Q: An arginine on a helix of the target sits among the tryptophan and tyrosines of an antibody Fv. The target is a nonstructural protein from an unclassified Microviridae virus.

Target: MAKLKVFTVYDSKVEAYAQPFFCRTIGEALRSWEGACNDGQSMMSKHPGDFTLFEVAEFDEKTGTFHPRETKNNLGLAIEQKRSAAPAPLDRPRAI

Starting Fv: VH: QVQLVESGGGVVQPGGSLRLSCAASGFTFSNYNMHWVRQVPGKGLEWVAIIFRGGRLKYYADSVQGRFTISRDNSKKTLFLRMNSLRAEDTAVYYCAKDLQGTYAMDYWGQGTLVTVSS VL: DIQMTQSPSTLSASVGDRVTITCRASQGIDSWVAWYQQKPGKAPKLLIYKASNLQSGVPSRFSGSGSGTEFTLTITSLQPEDFATYYCQQDYNFATFGQGTKVEIK

Predicted starting complex, target first:
């Protein structure tokens, strides 16, 4: 099918949605989202409680038409994807 | 050592229910998405479901949508598959699998547990 | 739904042969393909992820290539332990497996 799924990230601190982006599948979007939430340099990784991923529309590549979803599909906060840090390095003893 | 051990398989009649468990050890369970994959004896692999690390996001193969529920308990390092309205075509060995971060490829698998649906 | 079609279904080969297995996706999936080996009575073992990356502990005689819709798994010098069934998997949108390719001793 010649359709793209349309996604955006909501920033709760500025109460605005980011520039939308496109993936062919939800799986592709969630893979990219997980990467962004754990990259260490992104705003999502630094402030994972502030950013929510939404699927908002489809884009029909045949007609050039956007078709908004009736309701946004909430794919969750960045904190839901943020992994626990690795155990502390052993170059310093842990305090007991 | 990553280990995944499935349990809960058995013989059940059509229309019945069964819950599979998968005990995980040797890795930080709560950091990984988890999958169920099944295989009819002598046949190929069929992906069944994924659950994301937080436990909220879940996706299913069309063949099981609405009948199966994947879930996890991160504190007990356990993955579950609740199977309702079982059919003969659900007869298979069920594997749990851990994905490789950054992919949906599955780098560690359990030994499988056999589910037989027959009257 | 992304379908994965493997060929051949069965392949007869001798120790030392170069073996190539092909997998075709029903749509473009970039490089999001994994390859697995499965021996009778055992769980599958990951060999290759993202089309060409060798999983840790997998012998270097295994290699993968391809992008888009066509992907190959190559074994450059078949060993006795390589007689098994091989599966490709798209991991572009969660997972779909190919039908499998059984590699048999000739």
């Amino acid at each position: 099918m010649a359709k793209l799924k349309v996604f955006t990230v909501y920033d709760s601190k500025v109460e605005a949605y980011a520039q939308p982006f496109f993936c062919r599948t939800i799986g592709e979007a969630l893979r990219s989202w997980e990467g962004a939430c754990n990259d260490g340099q992104s705003m999502m990784s630094k402030h994972p409680g502030d950013f929510t991923l939404f699927e908002v529309a489809e884009f029909d590549e045949k007609t050039g038409t956007f078709h908004p979803r009736e309701t946004k599909n909430n794919l969750g906060l960045a904190i839901e994807q943020k992994r626990s840090a690795a155990p502390a390095p052993l170059d310093r003893p842990r305090a007991i | 050592q990553v280990q995944l051990v499935e349990s809960g398989g058995g013989v059940v009649q059509p229309g019945g229910s069964l819950r599979l468990s998968c005990a995980a050890s040797g890795f930080t369970f709560s950091n990984y998405n988890m999958h169920w994959v099944r295989q009819v004896p002598g046949k190929g692999l069929e992906w069944v479901a994924i659950i994301f690390r937080g436990g909220r996001l879940k996706y299913y193969a069309d063949s099981v949508q609405g009948r199966f529920t994947i879930s996890r308990d991160n504190s007990k390092k356990t993955l579950f598959l609740r199977m309702n309205s079982l059919r003969a075509e659900d007869t298979a060995v069920y594997y749990c699998a851990k994905d490789l971060q950054g992919t949906y490829a599955m780098d560690y698998w359990g030994q499988g547990t056999l589910v037989t649906v027959s009257s | 739904d992304i379908q994965m079609t493997q060929s051949p279904s069965t392949l007869s080969a001798s120790v030392g042969d170069r073996v190539t297995i092909t997998c075709r996706a029903s749509q473009g999936i970039d490089s999001w393909v994994a390859w697995y080996q499965q021996k009778p009575g055992k769980a599958p073992k990951l060999l290759i992820y993202k089309a060409s990356n060798l999983q840790s502990g997998v012998p270097s005689r295994f290699s993968g290539s391809g992008s888009g819709t066509e992907f190959t798994l190559t074994i450059t010098s078949l060993q006795p332990e390589d007689f098994a069934t091989y599966y490709c998997q798209q991991d572009y949108n969660f997972a779909t497996f190919g039908q499998g390719t059984k590699v048999e001793i000739k």

What surrounds that arginine?

A: Target Arg31 shares a helical face with Ile26, Gly27, Glu28 and Leu30. A second target patch runs from Glu80 to Ser84. Numbering is sequential along each chain. All structures and binding effects here are computed, not measured. Each step is compared with the baseline, the best design so far.

Q: The first step changes heavy-chain leucine 57 to glutamate and light-chain tyrosine 92 to histidine. Leu57 rests on target Leu30 and Leu75, while Tyr92 touches target Arg24, Thr25, Glu28 and Arg31. Is that an upgrade?

A: No, a large predicted downgrade, with no reliable pose. A charge between two leucines is plausibly costly.

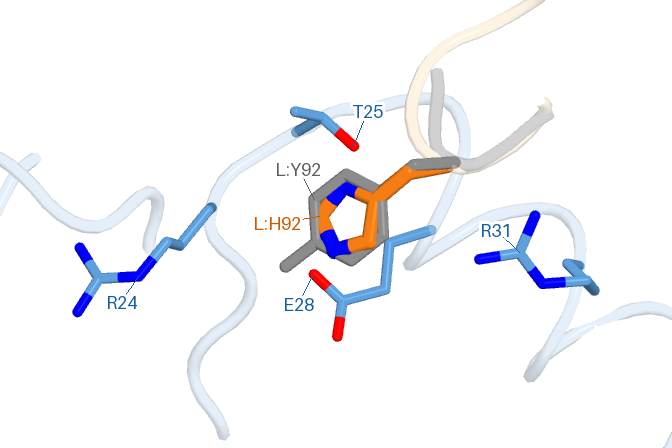
Light-chain tyrosine 92 to histidine, overlaid on the baseline pose near target Glu28 and Arg31, with the old side chain gray, the new orange and the target blue. Throughout, dashed lines are the polar contacts of just the one model drawn; some don't hold up in repeat predictions, and the text doesn't count them.

Q: Take heavy-chain glycine 54 to tyrosine and light-chain asparagine 93 to leucine. Gly54 grazes target Glu80; Asn93 touches target Thr25 and hydrogen-bonds to Gly27's backbone. Harmful or helpful?

A: Very harmful, by prediction. Tyr54 meets Glu80 and Leu93 keeps Thr25, but leucine cannot make the Gly27 bond. The pose shifts and other hydrogen bonds vanish, perhaps through crowding.

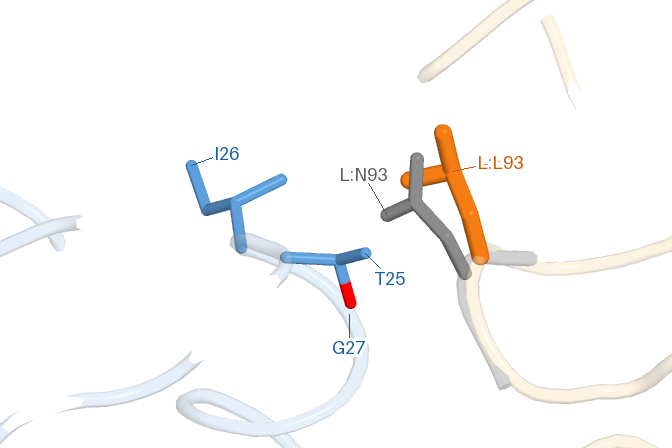
Light-chain asparagine 93 to leucine, beside target Thr25, Ile26 and Gly27.

Q: Consider heavy-chain phenylalanine 52 to glutamate, where the ring lies on target Leu30, with light-chain tyrosine 92 to lysine, by target Glu28 and Arg31. A weaker or stronger partner?

A: Much weaker, the model suggests, and no dependable pose emerges. Glutamate probably suits Leu30 poorly, and lysine may repel the nearby arginines.

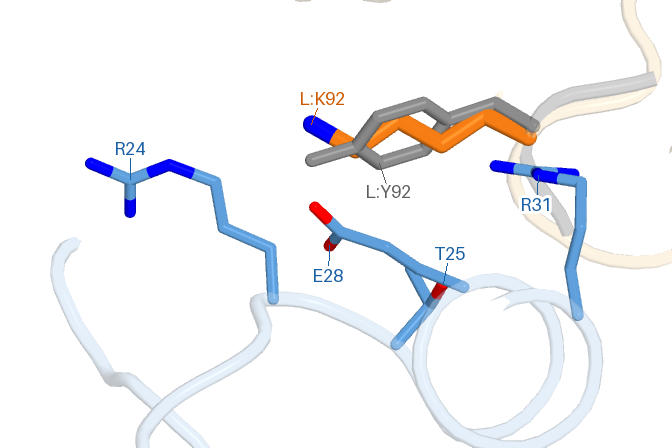
Light-chain tyrosine 92 to lysine, overlaid on the baseline pose near target Arg24, Glu28 and Arg31.

Q: What's the verdict on heavy-chain glycine 54 to leucine, beside target Glu80, and tyrosine 104 to lysine? Tyr104 covers target Gly27 and Arg31, hydrogen-bonding to both backbones.

A: Unfavorable: far weaker predicted binding, with the pose uncertain. Lysine may bring positive charge too near Arg31.

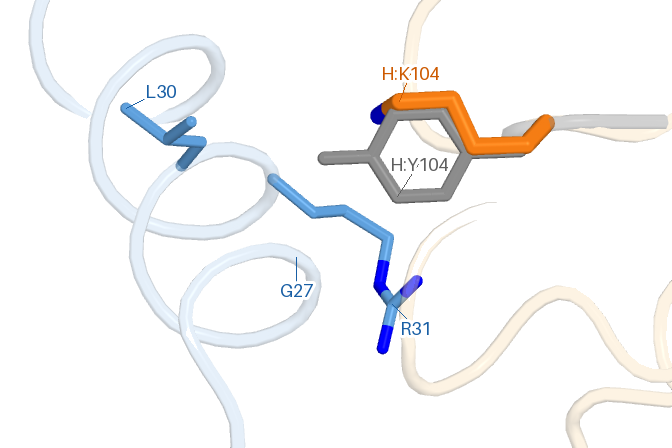
Heavy-chain tyrosine 104 to lysine, overlaid on the baseline pose near target Gly27, Leu30 and Arg31.

Q: How is recognition affected by heavy-chain arginine 53 to tryptophan and tyrosine 104 to glutamate? Arg53 lies along target Gln81 and Arg83 and bonds to the Glu80 and Lys82 backbones; Tyr104 covers target Gly27.

A: Predicted recognition suffers badly. Without a trustworthy pose, contacts cannot explain it, though both target patches are disturbed at once.

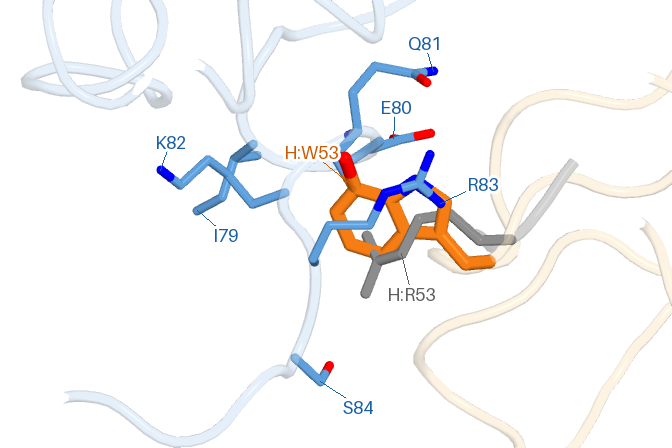
Heavy-chain arginine 53 to tryptophan, beside target Ile79 through Ser84.

Q: Is heavy-chain glycine 54 to leucine with tyrosine 104 to phenylalanine neutral, at those same target Glu80 and Gly27 contacts?

A: No, it's computed to be detrimental. Leu54 meets Glu80, and Phe104 keeps the packing but loses both hydrogen bonds. Heavy-chain Leu57 leaves target Leu75. Still, with Leu54 common to both variants, phenylalanine fares better than lysine, suggesting that the ring matters.

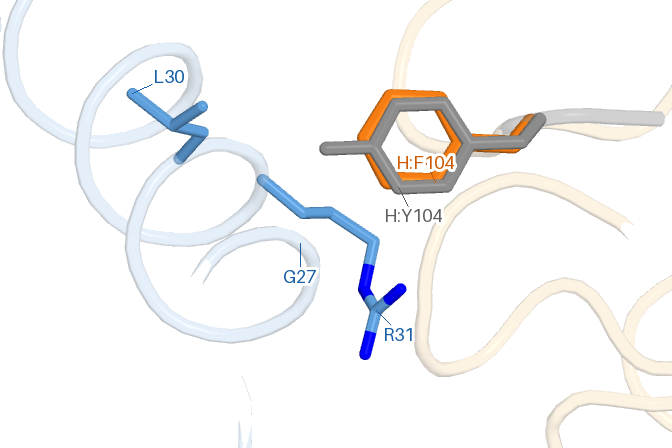
Heavy-chain tyrosine 104 to phenylalanine, against target Gly27, Leu30 and Arg31.

Q: Now heavy-chain arginine 53 to isoleucine, along target Gln81 and Arg83, and light-chain asparagine 93 to aspartate, at target Thr25 and Gly27. An upgrade?

A: Yes, a predicted upgrade, and both edits enter the baseline. Ile53 keeps the packing without arginine's hydrogen bonds, while heavy-chain Gly54 gains a backbone bond to target Glu80. Asp93 preserves asparagine's contacts. Removing positive charge near Arg83 may help, but neither edit is tested alone.

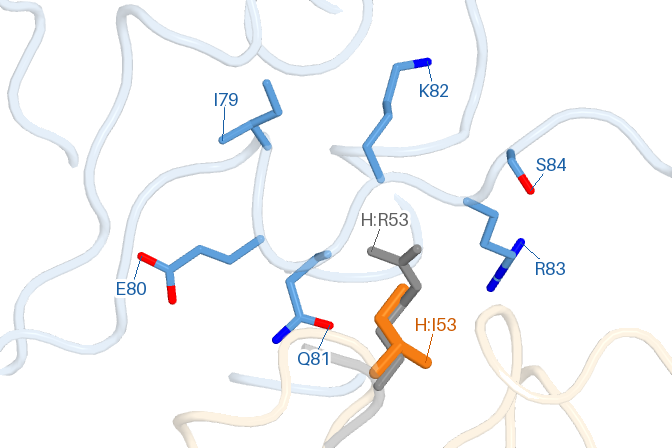
Heavy-chain arginine 53 to isoleucine, beside target Glu80, Gln81 and Arg83.

Q: Are heavy-chain leucine 57 to glycine and light-chain aspartate 93 to serine harmful or helpful? Leu57 spans target Leu30 and Leu75, and Asp93 bonds to target Gly27.

A: Severely harmful in the model. Ser93 bonds to target Thr25 instead, Gly57 makes no lasting contact, and heavy-chain Gly54 loses its backbone bond. Stripping the leucine probably leaves a hydrophobic gap.

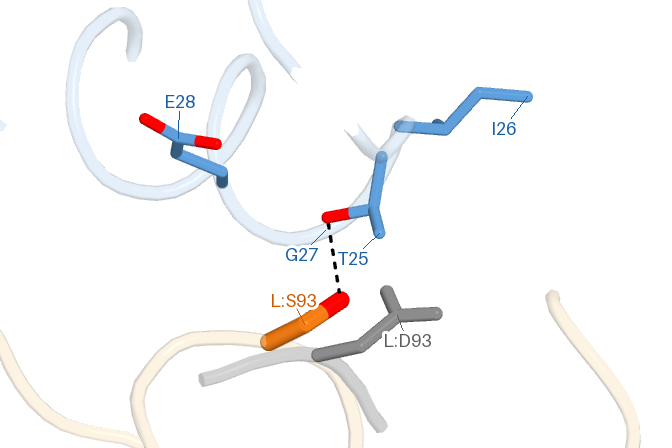
Light-chain aspartate 93 to serine, near target Thr25 through Glu28.

Q: Take heavy-chain tyrosine 104 to tryptophan, over target Gly27 and Arg31, and light-chain tyrosine 92 to aspartate, which touches target Thr25, Glu28 and Arg31. Weaker or stronger?

A: Weaker, the prediction says. Trp104 also reaches target Leu30 but drops both hydrogen bonds. Asp92 forms a salt bridge with Arg31, yet leaves Thr25 and approaches Glu28's like charge. Those costs may outweigh the gains.

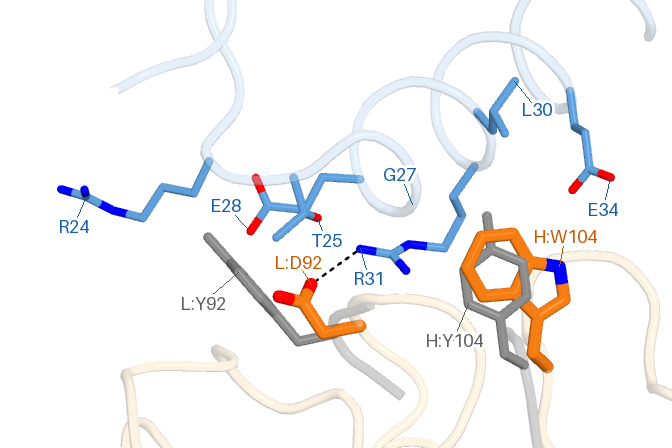
Light-chain tyrosine 92 to aspartate and heavy-chain tyrosine 104 to tryptophan, around target Glu28, Leu30 and Arg31.

Q: What's the verdict on heavy-chain glycine 54 to asparagine and tyrosine 104 to glutamate? Gly54 has its backbone bond to target Glu80, and Tyr104 covers target Gly27 and Arg31.

A: Unfavorable: much weaker modelled binding. Asn54 bonds to Glu80, but the link between backbones goes. Glu104 pairs with Arg31 while nearing target Glu34. A salt bridge seems a poor replacement for the ring.

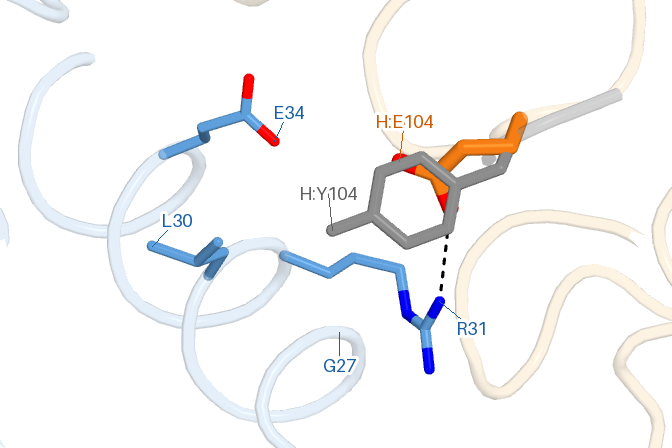
Heavy-chain tyrosine 104 to glutamate, near target Arg31 and Glu34.

Q: What happens to recognition with heavy-chain tyrosine 59 to phenylalanine and light-chain tyrosine 92 to leucine? Tyr59 lies on target Ile26 and Leu30; Tyr92 touches target Thr25 and bonds to Glu28 and Arg31.

A: Predicted recognition improves, and both edits join the baseline. Phe59 keeps the same packing. Leu92 lies against target Arg24, Thr25 and Glu28, bonding to the latter two through its backbone. Light-chain Gly28 and Asp30 now engage Arg24, though Asp93 loses its bond to target Gly27. The smaller leucine may let the light chain settle closer, but the credit cannot be divided.

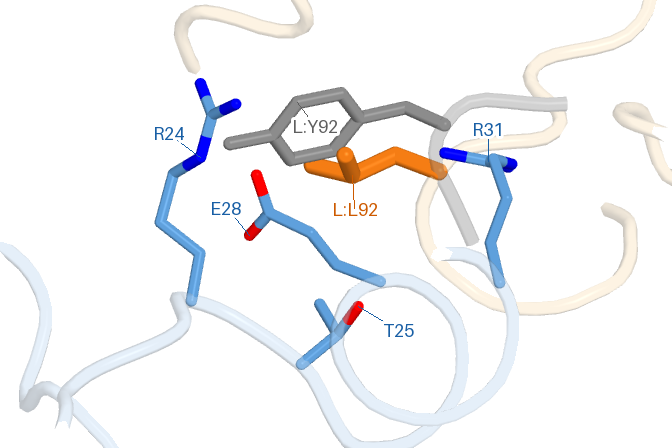
Light-chain tyrosine 92 to leucine, beside target Arg24, Thr25, Glu28 and Arg31.

Q: Is heavy-chain isoleucine 53 to arginine with light-chain leucine 92 to aspartate neutral? Ile53 rests on target Gln81 and Arg83, Leu92 on target Arg24, Thr25 and Glu28.

A: No, it's predicted to be detrimental, despite salt bridges from Arg53 to target Glu34 and from Asp92 to Arg24 and Arg31. Each also nears a like charge, Arg83 and Glu28 respectively, and heavy-chain Gly54 loses its backbone bond. Uncharged packing seems to suit these mixed-charge surroundings better.

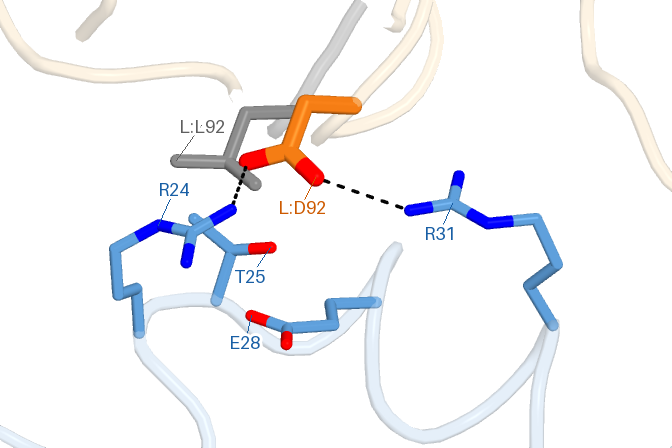
Light-chain leucine 92 to aspartate, among target Arg24, Glu28 and Arg31.

Q: Is heavy-chain phenylalanine 59 to tyrosine, on target Ile26 and Leu30, an upgrade alongside heavy-chain tyrosine 104 to valine, on target Gly27 and Arg31?

A: No, a computed downgrade. Tyr59 keeps its contacts, whereas Val104 only brushes Arg31, making the lost ring the likelier cause.

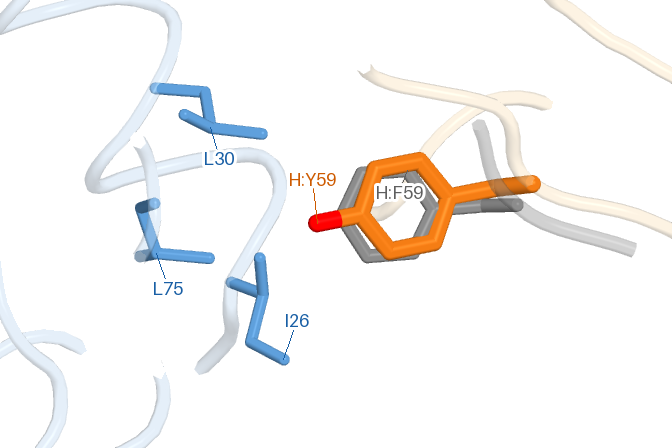
Heavy-chain phenylalanine 59 to tyrosine, near target Ile26, Leu30 and Leu75.

Q: Consider heavy-chain leucine 57 to phenylalanine, between target Leu30 and Leu75, and light-chain aspartate 93 to leucine, on target Thr25. Harmful or helpful?

A: Predicted to be very harmful. Leu93 keeps Thr25, but Phe57 holds only Leu75. Light-chain Phe94 also leaves Leu30, and heavy-chain Gly54 loses its backbone bond. Shape probably matters here as well as hydrophobicity.

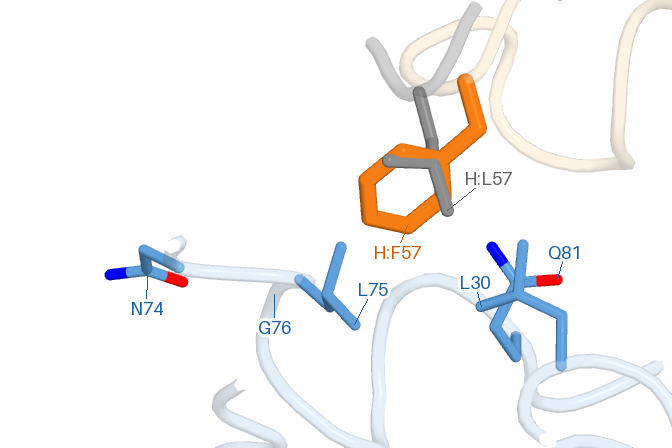
Heavy-chain leucine 57 to phenylalanine, near target Leu30 and Leu75.

Q: Take light-chain aspartate 91 to glutamine and phenylalanine 94 to proline. Asp91's backbone bonds to target Arg31, and Phe94 lies on target Gly27 and Leu30. Weaker or stronger?

A: Apparently neither, by prediction, so the baseline stays. Gln91 keeps the backbone bond, which needs no particular side chain. Pro94 scarcely reaches Gly27, but light-chain Asp93 regains its bond there, perhaps compensating.

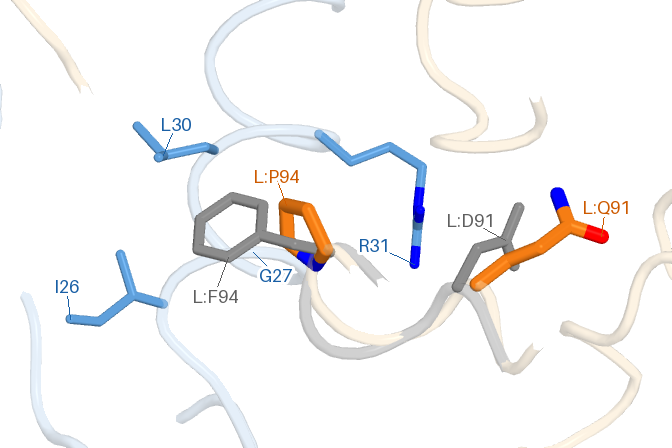
Light-chain phenylalanine 94 to proline and aspartate 91 to glutamine, near target Gly27, Leu30 and Arg31.

Q: Which design comes out best?

A: The one with heavy-chain Ile53 and Phe59 and light-chain Leu92 and Asp93. It has a confident modelled interface and is predicted to bind far better than the start.

Final Fv: VH: QVQLVESGGGVVQPGGSLRLSCAASGFTFSNYNMHWVRQVPGKGLEWVAIIFIGGRLKFYADSVQGRFTISRDNSKKTLFLRMNSLRAEDTAVYYCAKDLQGTYAMDYWGQGTLVTVSS VL: DIQMTQSPSTLSASVGDRVTITCRASQGIDSWVAWYQQKPGKAPKLLIYKASNLQSGVPSRFSGSGSGTEFTLTITSLQPEDFATYYCQQDLDFATFGQGTKVEIK

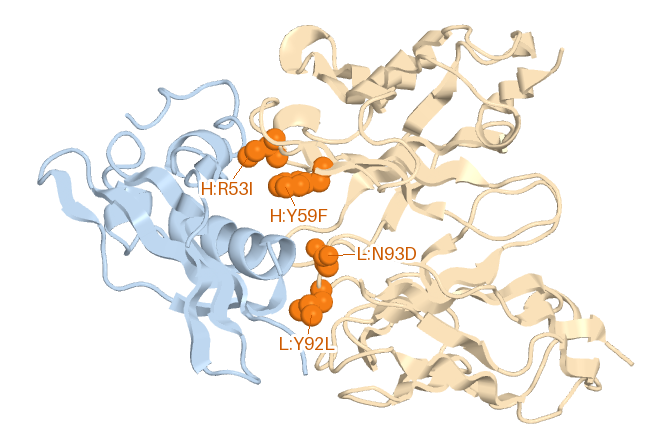
The final complex, with the target pale blue, the binder pale orange and the changed side chains as orange spheres.

Q: What does this target want from a binder?

A: The predictions favor hydrophobic cover for target Ile26, Leu30 and Leu75 from heavy-chain Phe52, Leu57 and Phe59, and heavy-chain Tyr104 for its ring and hydroxyl at target Gly27 and Arg31. At the second patch, they favor uncharged heavy-chain Ile53 beside a glycine at 54. In the light chain, they favor leucine at 92 and a small polar aspartate at 93, while 91 and 94 look more tolerant.

Because the edits come in pairs, these preferences are inferences. They argue against charges on the leucine patch, side chains at heavy-chain 54, replacing heavy-chain Tyr104, and trading close packing for salt bridges beside like charges.